Student: The target is glutamate racemase from Succinivibrionaceae, with this sequence: MFRVLFFDSGLGGTSVFSAVKELNPNCSYYYLFDNECFPYGNKDEAFIIKRTDEILEESVRRFSVSLIIVACNTASTVALPKLRDRIKIPIVGVVPAIKPAAIKSKSKIIGLVATPGTIRRAYTNDLIEKFAKDCKVLKIGTTDLVRLCERKMAGKPVTLTEVAEVFGPWLMLKPEERPDSIVLGCTHFPLVKDEIGTLFPDAVLVDSGEAIGRRVRSLISLNQAPSYEEISDGNHAFYTGNLENLSGYENAFKSLGFKDLTAFSLK

The starting minibinder is: MKGTFFTYNAKTDKYVFEYEFEGDDYVGFVLEFITNEAGQVYVVYYDFFDDDDAEEVEEIFKEAFKEYERNR

Folding the sequences together gives this model.
């Protein structure tokens, strides 16, 4: 049994789960989100490190986890360096897929849609300078798209017009000036990739999910992981604290192929 | 020219494999791994900036580790 634990503060990591499962169908998947302390983006670093460490230590022990995916940009950048020093099982974080987008672009006009904070981080500029310096990088910093994705995850409709409003700056460009490769720079955004694909039918949409799925497959191969001969317990989801709209979340995880959604306590 | 290095970090009790791609001294990767009681390699972390290179990283590490074990 190879058990992959997804850790996120919210539900954006479900987009990563879907991509990873597609490439690694024989794993057992556990998805744990720290609903009690959502969102992590407004917490200080010491809190994030301590909280992530406590949850992952308990969940690895309780679930006999084989590999951890930290599907949260904030936790990946802040807590992972501390956790990997102590943890002896594989840990994979998330990064914006700027290099793959630059490679796939034929026109060398690429788009980056992310939160405003991500757009402004020195880390993002470093990636662009290193891997996309031959590209024109068009940027959209947006919190509205995160809100639309969260609404869709809660089972509420999201219209193409609402998504189009976020992408106005690119849609008003002449077709030859539009990006032909678009980085979905937040783990939420792949949840609306069908809508984005409708708006930009000639663009390749690039997220980190496929690359993370390839990392998982590579880690399984390198580590000569235990046989997949028996898949015994399926996929399970967990939340901390009190989850409002529980039935909505249960339906969402059921549609993703999870057997159940259960409260998780650190006790 | 390619650069490869295997070191042991006593503070973390992990081995570190560093690799530099030919022609770009700043483009490479780092793997951290341990061995179990059977001598099996267990990669616990790798850091690279190119998400599409996972298969190449795998092959490079496997070949380098065979060479390292033979000469150790």
């Amino acid at each position: 049994m190879f058990r992959v634990l997804f850790f996120d503060s919210g539900l954006g990591g479900t987009s990563v789960f879907s991509a990873v499962k597609e490439l690694n169908p024989n794993c057992s998947y556990y998805y744990l989100f720290d609903n009690e302390c959502f969102p992590y983006g407004n917490k200080d670093e010491a809190f994030i490190i301590k909280r992530t460490d406590e949850i992952l230590e308990e969940s690895v022990r309780r679930f006999s986890v084989s590999l951890i995916i930290v599907a949260c940009n904030t936790a990946s950048t802040v807590a992972l360096p501390k956790l990997r020093d102590r943890i002896k099982i594989p840990i994979v974080g998330v990064v914006p897929a700027i290099k793959p987008a630059a490679i796939k672009s034929k026109s060398k006009i690429i788009g980056l849609v992310a939160t405003p904070g991500t757009i402004r981080r020195a880390y993002t500029n470093d990636l662009i300078e290193k891997f996309a310096k031959d590209c024109k990088v068009l940027k959209i910093g947006t919190t509205d798209l995160v809100r639309l994705c969260e609404r869709k995850m809660a089972g509420k409709p999201v219209t193409l017009t609402e998504v189009a409003e976020v992408f106005g700056p690119w849609l008003m460009l002449k077709p030859e000036e539009r990006p032909d490769s678009i980085v979905l720079g937040c783990t939420h955004f792949p949840l609306v990739k069908d809508e984005i694909g409708t708006l930009f039918p000639d663009a390749v949409l690039v997220d980190s999910g496929e690359a993370i799925g390839r990392r998982v497959r590579s880690l399984i191969s390198l580590n000569q992981a235990p046989s997949y001969e028996e898949i015994s317990d399926g996929n399970h989801a967990f939340y901390t604290g009190n989850l409002e709209n529980l039935s909505g979340y249960e339906n969402a995880f059921k549609s993703l192929g999870f057997k159940d959604l259960t409260a998780f306590s650190l006790k | 020219m390619k650069g490869t290095f295997f070191t042991y970090n006593a503070k973390t009790d992990k081995y570190v494999f560093e690799y530099e791609f030919e022609g770009d001294d700043y483009v490479g990767f780092v793997l951290e791994f341990i061995t179990n009681e059977a001598g099996q390699v267990y990669v616990v972390y790798y850091d690279f900036f190119d998400d599409d290179d996972a298969e190449e990283v795998e092959e490079i590490f496997k070949e380098a580790f065979k060479e390292y074990e033979r000469n150790r």

Tutor: Every structure and every change in binding described here is a prediction, not a measurement.

Student: What happens with D52P and F61L, both in the binder's helix?

Tutor: Predicted affinity falls, so the starting design remains the parent sequence. There, Asp52 forms a salt bridge with target Arg214, and Phe61 rests against target Leu222. The mutant cannot be placed reliably. Proline removes the charge and may distort the helix, while leucine offers less surface, so either could be responsible.

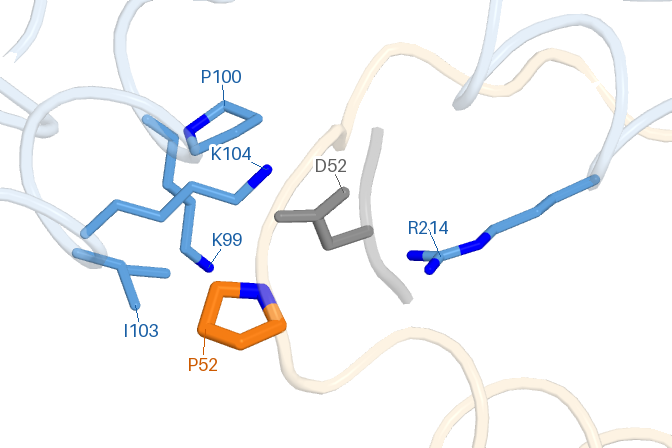
D52P overlaid on the parent's pose near target Lys99 and Arg214, with the old side chain gray, the new one orange and target residues blue. Here and below, any dashes link polar atoms that lie close in one sampled model; the discussion ignores those that don't recur across predictions.

Student: And Q40Y, in the fourth strand?

Tutor: It is expected to hurt and is dropped. Gln40 has no stable contact to lose, and the mutant's position is uncertain, so the contacts offer no explanation.

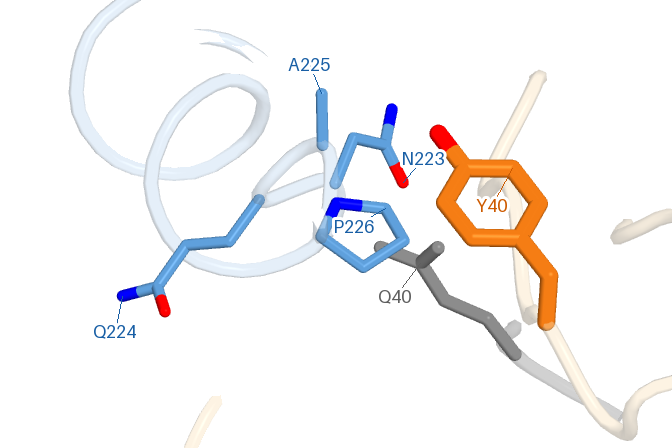
Q40Y beside target Asn223, Gln224 and Pro226.

Student: What about V41P with E58Q?

Tutor: Computed binding goes up, and this becomes the parent sequence. Position 41, in the fourth strand, only grazes the target before and after. In the helix, Gln58 gives up glutamate's hydrogen bond to target Ser221, stays against Leu222 and reaches Gln224. The whole binder shifts: among other changes, its Tyr46 gains a backbone hydrogen bond to target Arg215, while its Tyr45 loses a hydrogen bond to target Arg84. The new seating may explain the gain, but neither substitution can be credited alone.

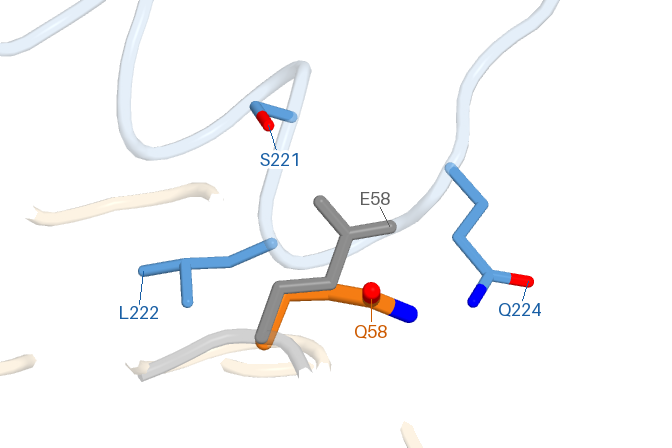
E58Q near target Ser221, Leu222 and Gln224, with the old binder overlaid on the new pose.

Student: How do V43I and D51N fare?

Tutor: The mutant is inferior by the score and is set aside. In the parent, Val43 on the fourth strand touches target Leu222 and makes a backbone hydrogen bond to Asn223, while Asp51 in the helix meets target Arg214 and Ser218. No dependable pose emerges. Extra bulk at 43 or lost charge beside the arginine could be the cause.

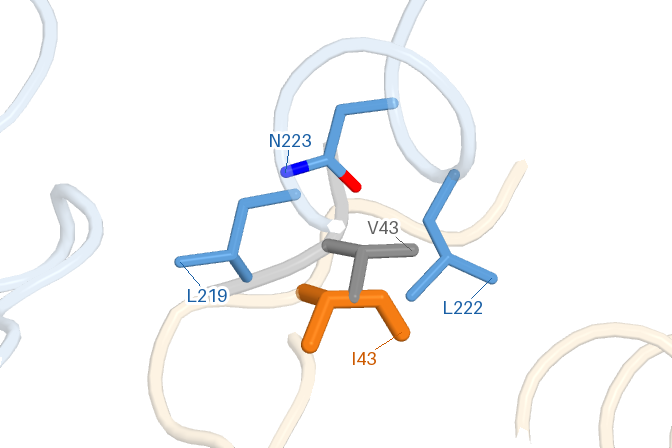
V43I with target Leu219, Leu222 and Asn223.

Student: What does I34Y do in the third strand?

Tutor: It is expected to help, and it joins the parent sequence. Like isoleucine, tyrosine lies against target Lys88, and its ring may cover the lysine's long carbon chain better. Elsewhere, binder Leu31 reaches target Leu222 and binder Tyr42 reaches target Ile89, although binder Lys14 loses its hydrogen bond to the backbone of target Arg84.

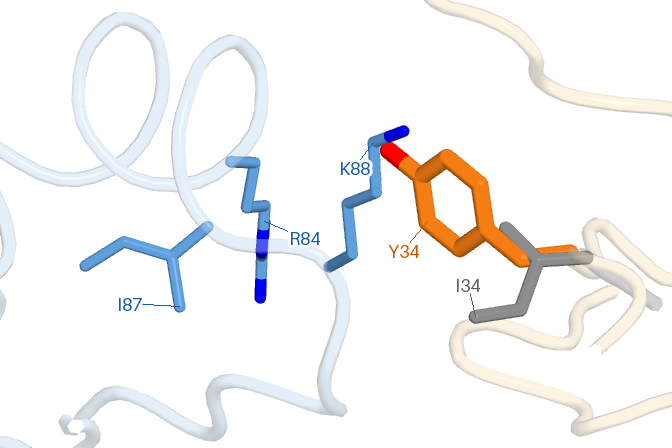
I34Y with target Arg84, Ile87 and Lys88.

Student: And E59K with E69L, in the helix?

Tutor: Predicted affinity rises, and both are kept. Neither position holds a contact with the target before or after. Binder Asp51 gains a salt bridge to target Arg214, but the contacts do not show how the substitutions would cause that.

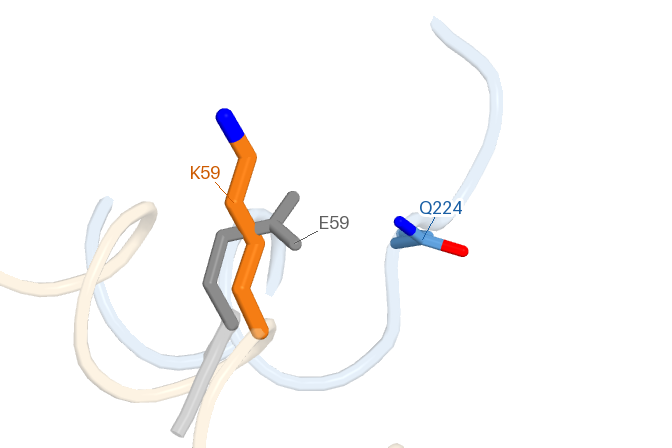
E59K with target Gln224.

Student: What comes of F49V and Q58F?

Tutor: Computed binding goes down sharply, so the parent stands. Loop residue 49 leaves target Leu222 for Lys99 and Phe131. Phe58 still touches target Leu222, but its ring cannot make glutamine's hydrogen bond to Gln224. Binder Leu31 and Tyr42 also lose contacts, and new ones elsewhere, including a salt bridge from binder Asp50 to target Lys99, apparently do not compensate.

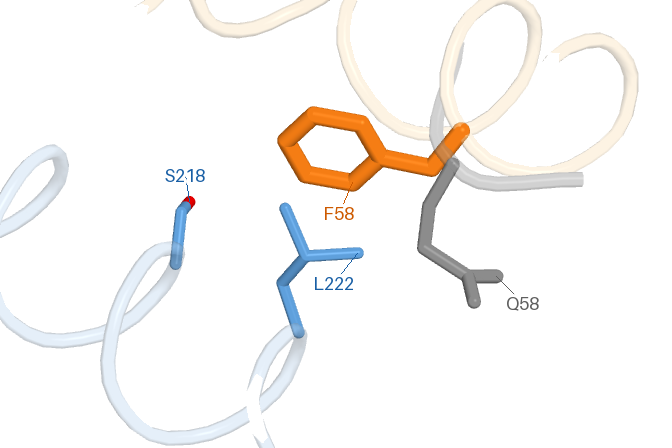
Q58F near target Ser218 and Leu222, with the old binder overlaid on the new pose.

Student: What about V43L alone?

Tutor: It is predicted to be very damaging, and valine stays. Val43 sits against target Leu222 with its backbone bonded to Asn223, whereas the mutant finds no convincing placement. Leucine is also hydrophobic, so shape probably matters: this spot may have room only for a compact side chain.

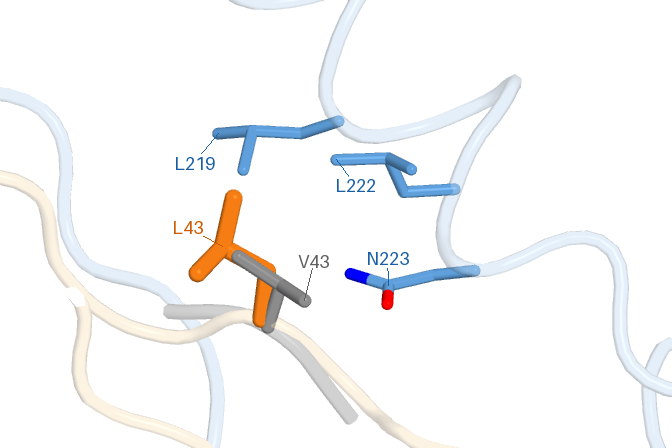
V43L with target Leu219, Leu222 and Asn223.

Student: And Y34A with Q58H?

Tutor: Predicted affinity falls, and neither is kept. Ala34 still touches target Lys88, but lacks the hydrogen bond that Tyr34 by now makes to the backbone of target Arg84. His58 stays against target Leu222 and Gln224, with its hydrogen bond moving from Gln224 to the Leu222 backbone. Either change might outweigh the contacts gained by binder Asp13 and Lys14.

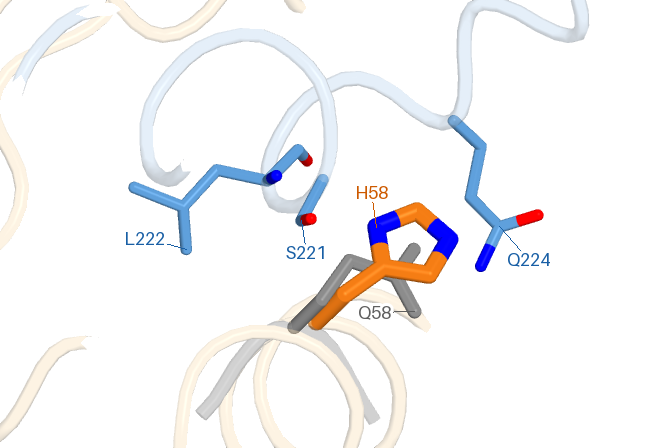
Q58H with target Ser221, Leu222 and Gln224.

Student: How does D13P with Y42R compare?

Tutor: It is far inferior by the score and is discarded. In the parent, Asp13 on the second strand pairs with target Lys88. Tyr42, on the fourth, lies across target Ile89, Pro90 and Asn223 and hydrogen-bonds to the Ser66 backbone. The mutant has no trustworthy pose. Proline cannot form the salt bridge and suits strands poorly, and arginine may be a poor replacement for the ring.

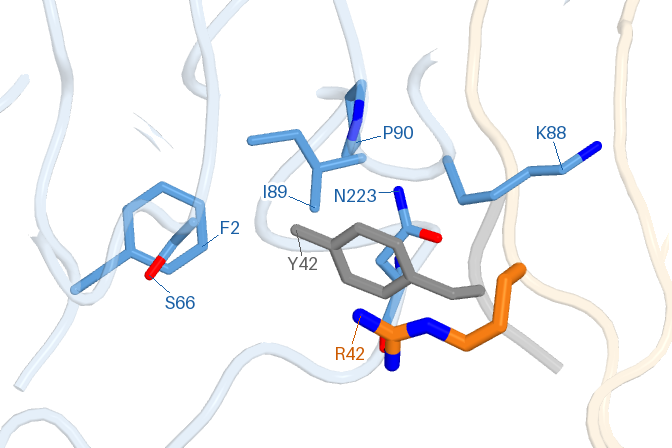
Y42R among target Ser66, Ile89, Pro90 and Asn223.

Student: What about F5K, Y45E and F49D together?

Tutor: They are predicted to be advantageous, and all three enter the parent sequence. On the fourth strand, Tyr45 only brushes target Arg215 and Leu219, whereas Glu45 forms a salt bridge with Arg215. Asp49 lets go of target Leu222, but binder Phe48 takes its place, and binder Asp51 gains a salt bridge to target Arg217. Position 5, in the first strand, makes no lasting contact either way. Better charge matching with the arginines is plausible, though the individual effects cannot be separated.

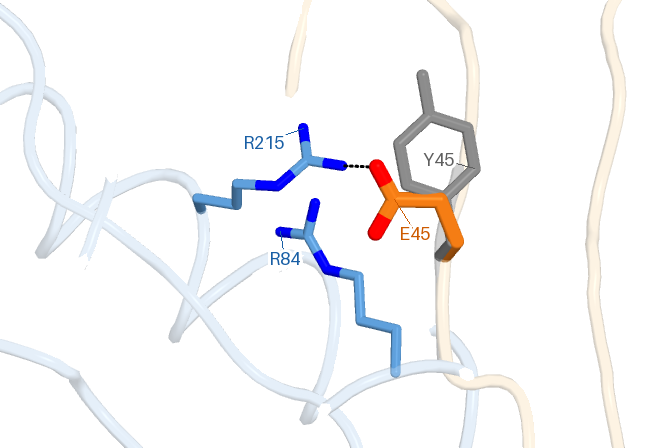
Y45E with target Arg84 and Arg215.

Student: And V43H with K62Y?

Tutor: Predicted affinity falls steeply, leaving the parent unchanged. The mutant's placement is unresolved. Lys62, in the helix, only skims target Gln224, so the likelier problem is a larger, more polar histidine in valine's place against target Leu222.

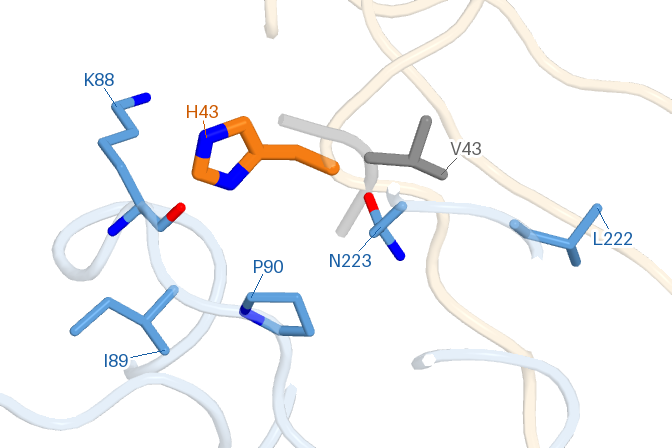
V43H with target Pro90, Leu222 and Asn223.

Student: What do V44E and D51N do?

Tutor: They are expected to hurt badly and are dropped. Val44, on the fourth strand, normally covers target Ile89 and Pro90, while Asp51 leans on target Arg214 and pairs with Arg217. There is no reliable new pose, but putting a charge on a nonpolar patch and removing one from a salt bridge could both be costly.

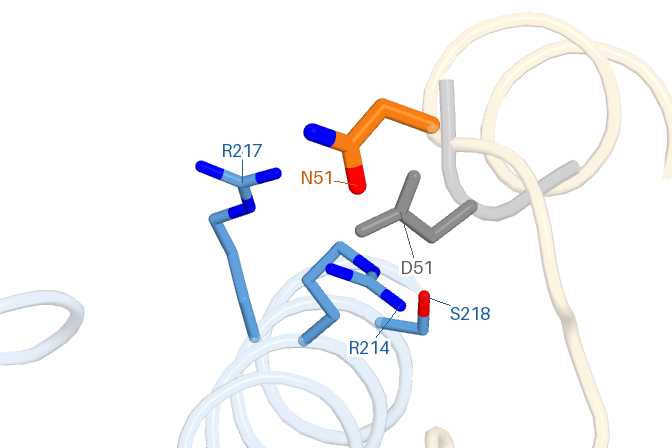
D51N overlaid on the parent's pose near target Arg214, Arg217 and Ser218.

Student: How about V44W, D51E and Q58F?

Tutor: Computed binding goes down a long way, and none is retained. With no clear pose, the reasons are tentative. Tryptophan may crowd target Ile89 and Pro90, glutamate may carry the charge too far for target Arg217, and phenylalanine cannot keep the hydrogen bond to target Gln224.

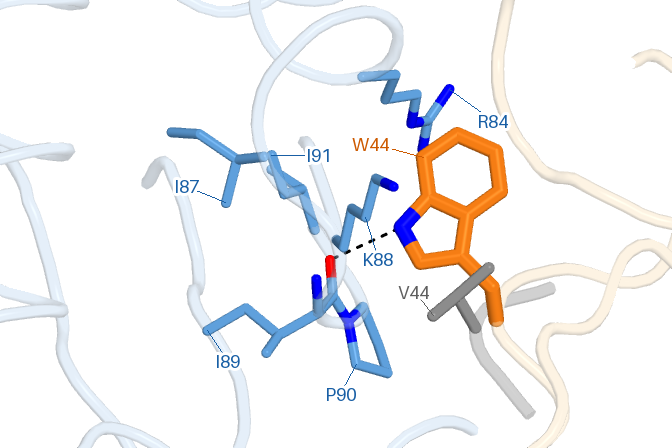
V44W with target Lys88, Ile89, Pro90 and Ile91.

Student: And Y42L, V43D and Y46L, all in the fourth strand?

Tutor: The combination is predicted to be severely damaging, so the parent stays. Its Tyr46 nestles among target Arg215, Ser218, Leu219 and Leu222, hydrogen-bonding to the first two. The mutant cannot be positioned with confidence. Both leucines lack tyrosine's ring and hydroxyl, and Asp43 would put a charge beside target Leu222, so any of the three could contribute.

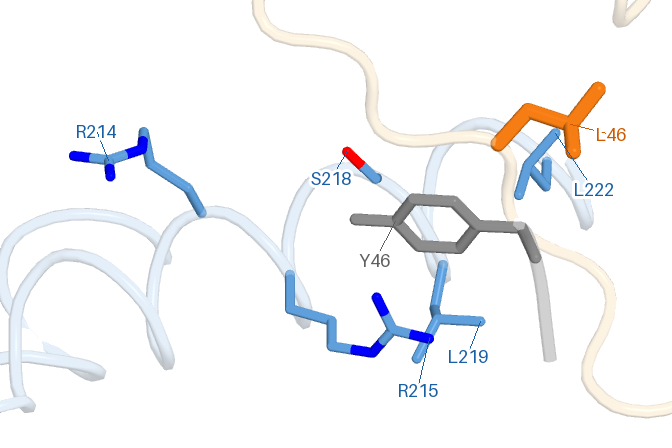
Y46L overlaid on the parent's pose near target Arg215, Ser218, Leu219 and Leu222.

Student: What happens with K14L and Y46E?

Tutor: This mutant is much inferior by the score and is not kept. Its binding mode is uncertain. Lys14, in the second strand, has no regular partner in the parent, so suspicion falls on Glu46. Even with target Arg215 nearby, an acid probably cannot replace a ring lying against Leu219 and Leu222.

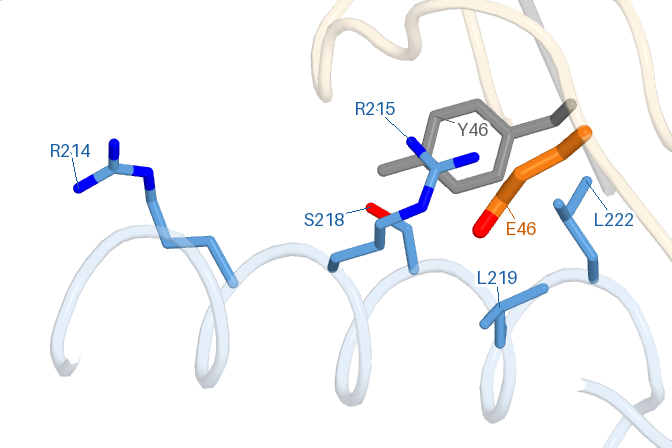
Y46E overlaid on the parent's pose near target Arg215, Ser218, Leu219 and Leu222.

Student: And K14R with K62Y?

Tutor: Computed binding goes down, and the parent holds. Arg14 makes new hydrogen bonds to the target backbone at Arg84, Ile87 and Lys88. However, Tyr62 loses lysine's faint touch on target Gln224, and binder Tyr42 comes away from target Ile89. The cause is unclear, but added hydrogen bonds evidently do not guarantee a better prediction.

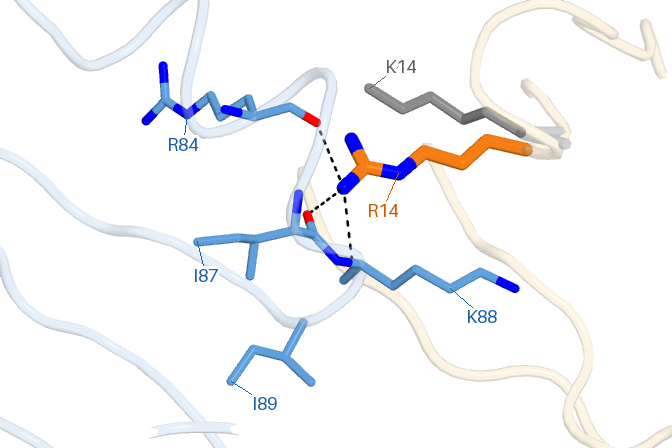
K14R with target Arg84, Ile87, Lys88 and Ile89.

Student: What about V43W with D51Q?

Tutor: Predicted affinity falls greatly, and both are rejected. No credible pose is found. Tryptophan probably overfills valine's place by target Leu222 and Asn223, and glutamine lacks the charge that pairs Asp51 with target Arg217.

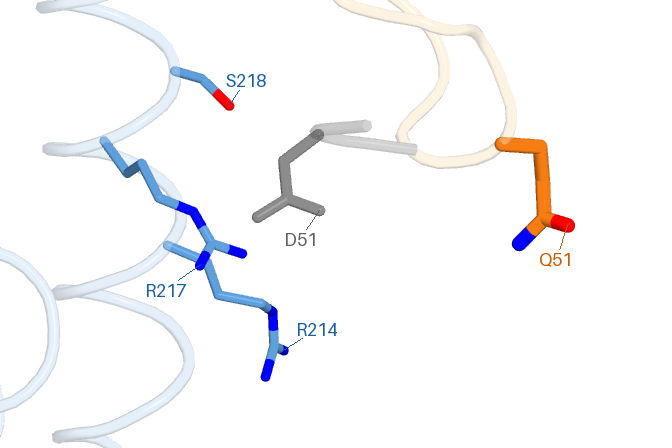
D51Q overlaid on the parent's pose near target Arg214, Arg217 and Ser218.

Student: Which design is best overall?

Tutor: The one carrying F5K, I34Y, V41P, Y45E, F49D, E58Q, E59K and E69L. It is far superior to the start by the score, and its interface is predicted with confidence. Its sequence is: MKGTKFTYNAKTDKYVFEYEFEGDDYVGFVLEFYTNEAGQPYVVEYDFDDDDDAEEVQKIFKEAFKEYLRNR

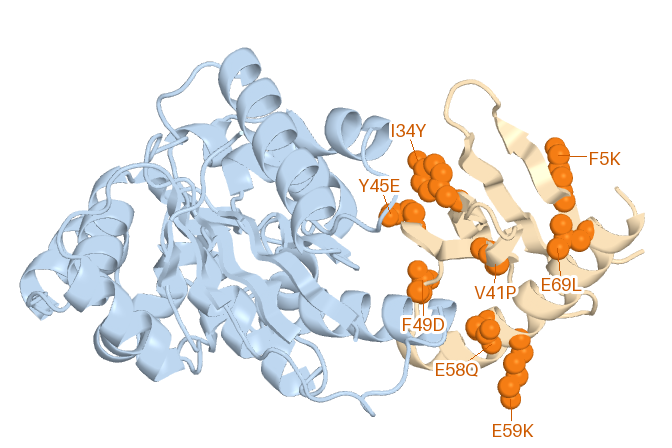
The final complex, with the target pale blue, the binder pale orange and side chains that differ from the start as orange spheres.

Student: So what does this target want from a binder?

Tutor: The predictions favor an interface built on the binder's fourth strand. Tyr42 and Val44 cover target Ile89 and Pro90, while Val43 and Tyr46 meet target Leu222, which binder Leu31, Phe48 and Val57 also surround. That suggests aromatic rings at 42 and 46, and compact nonpolar side chains at 43 and 44.

Around this core, they favor acids facing basic residues: binder Asp13, Glu45 and Asp51 pair with target Lys88, Arg215 and Arg217, respectively. Binder Tyr34 and Gln58 add both packing and hydrogen bonds. Single substitutions support Tyr34 and Val43 directly, while the other preferences are inferred from contacts and combined changes.

The predictions argue against enlarging either valine on that strand, putting charges into the nonpolar core, replacing the contacting tyrosines or neutralizing Asp51.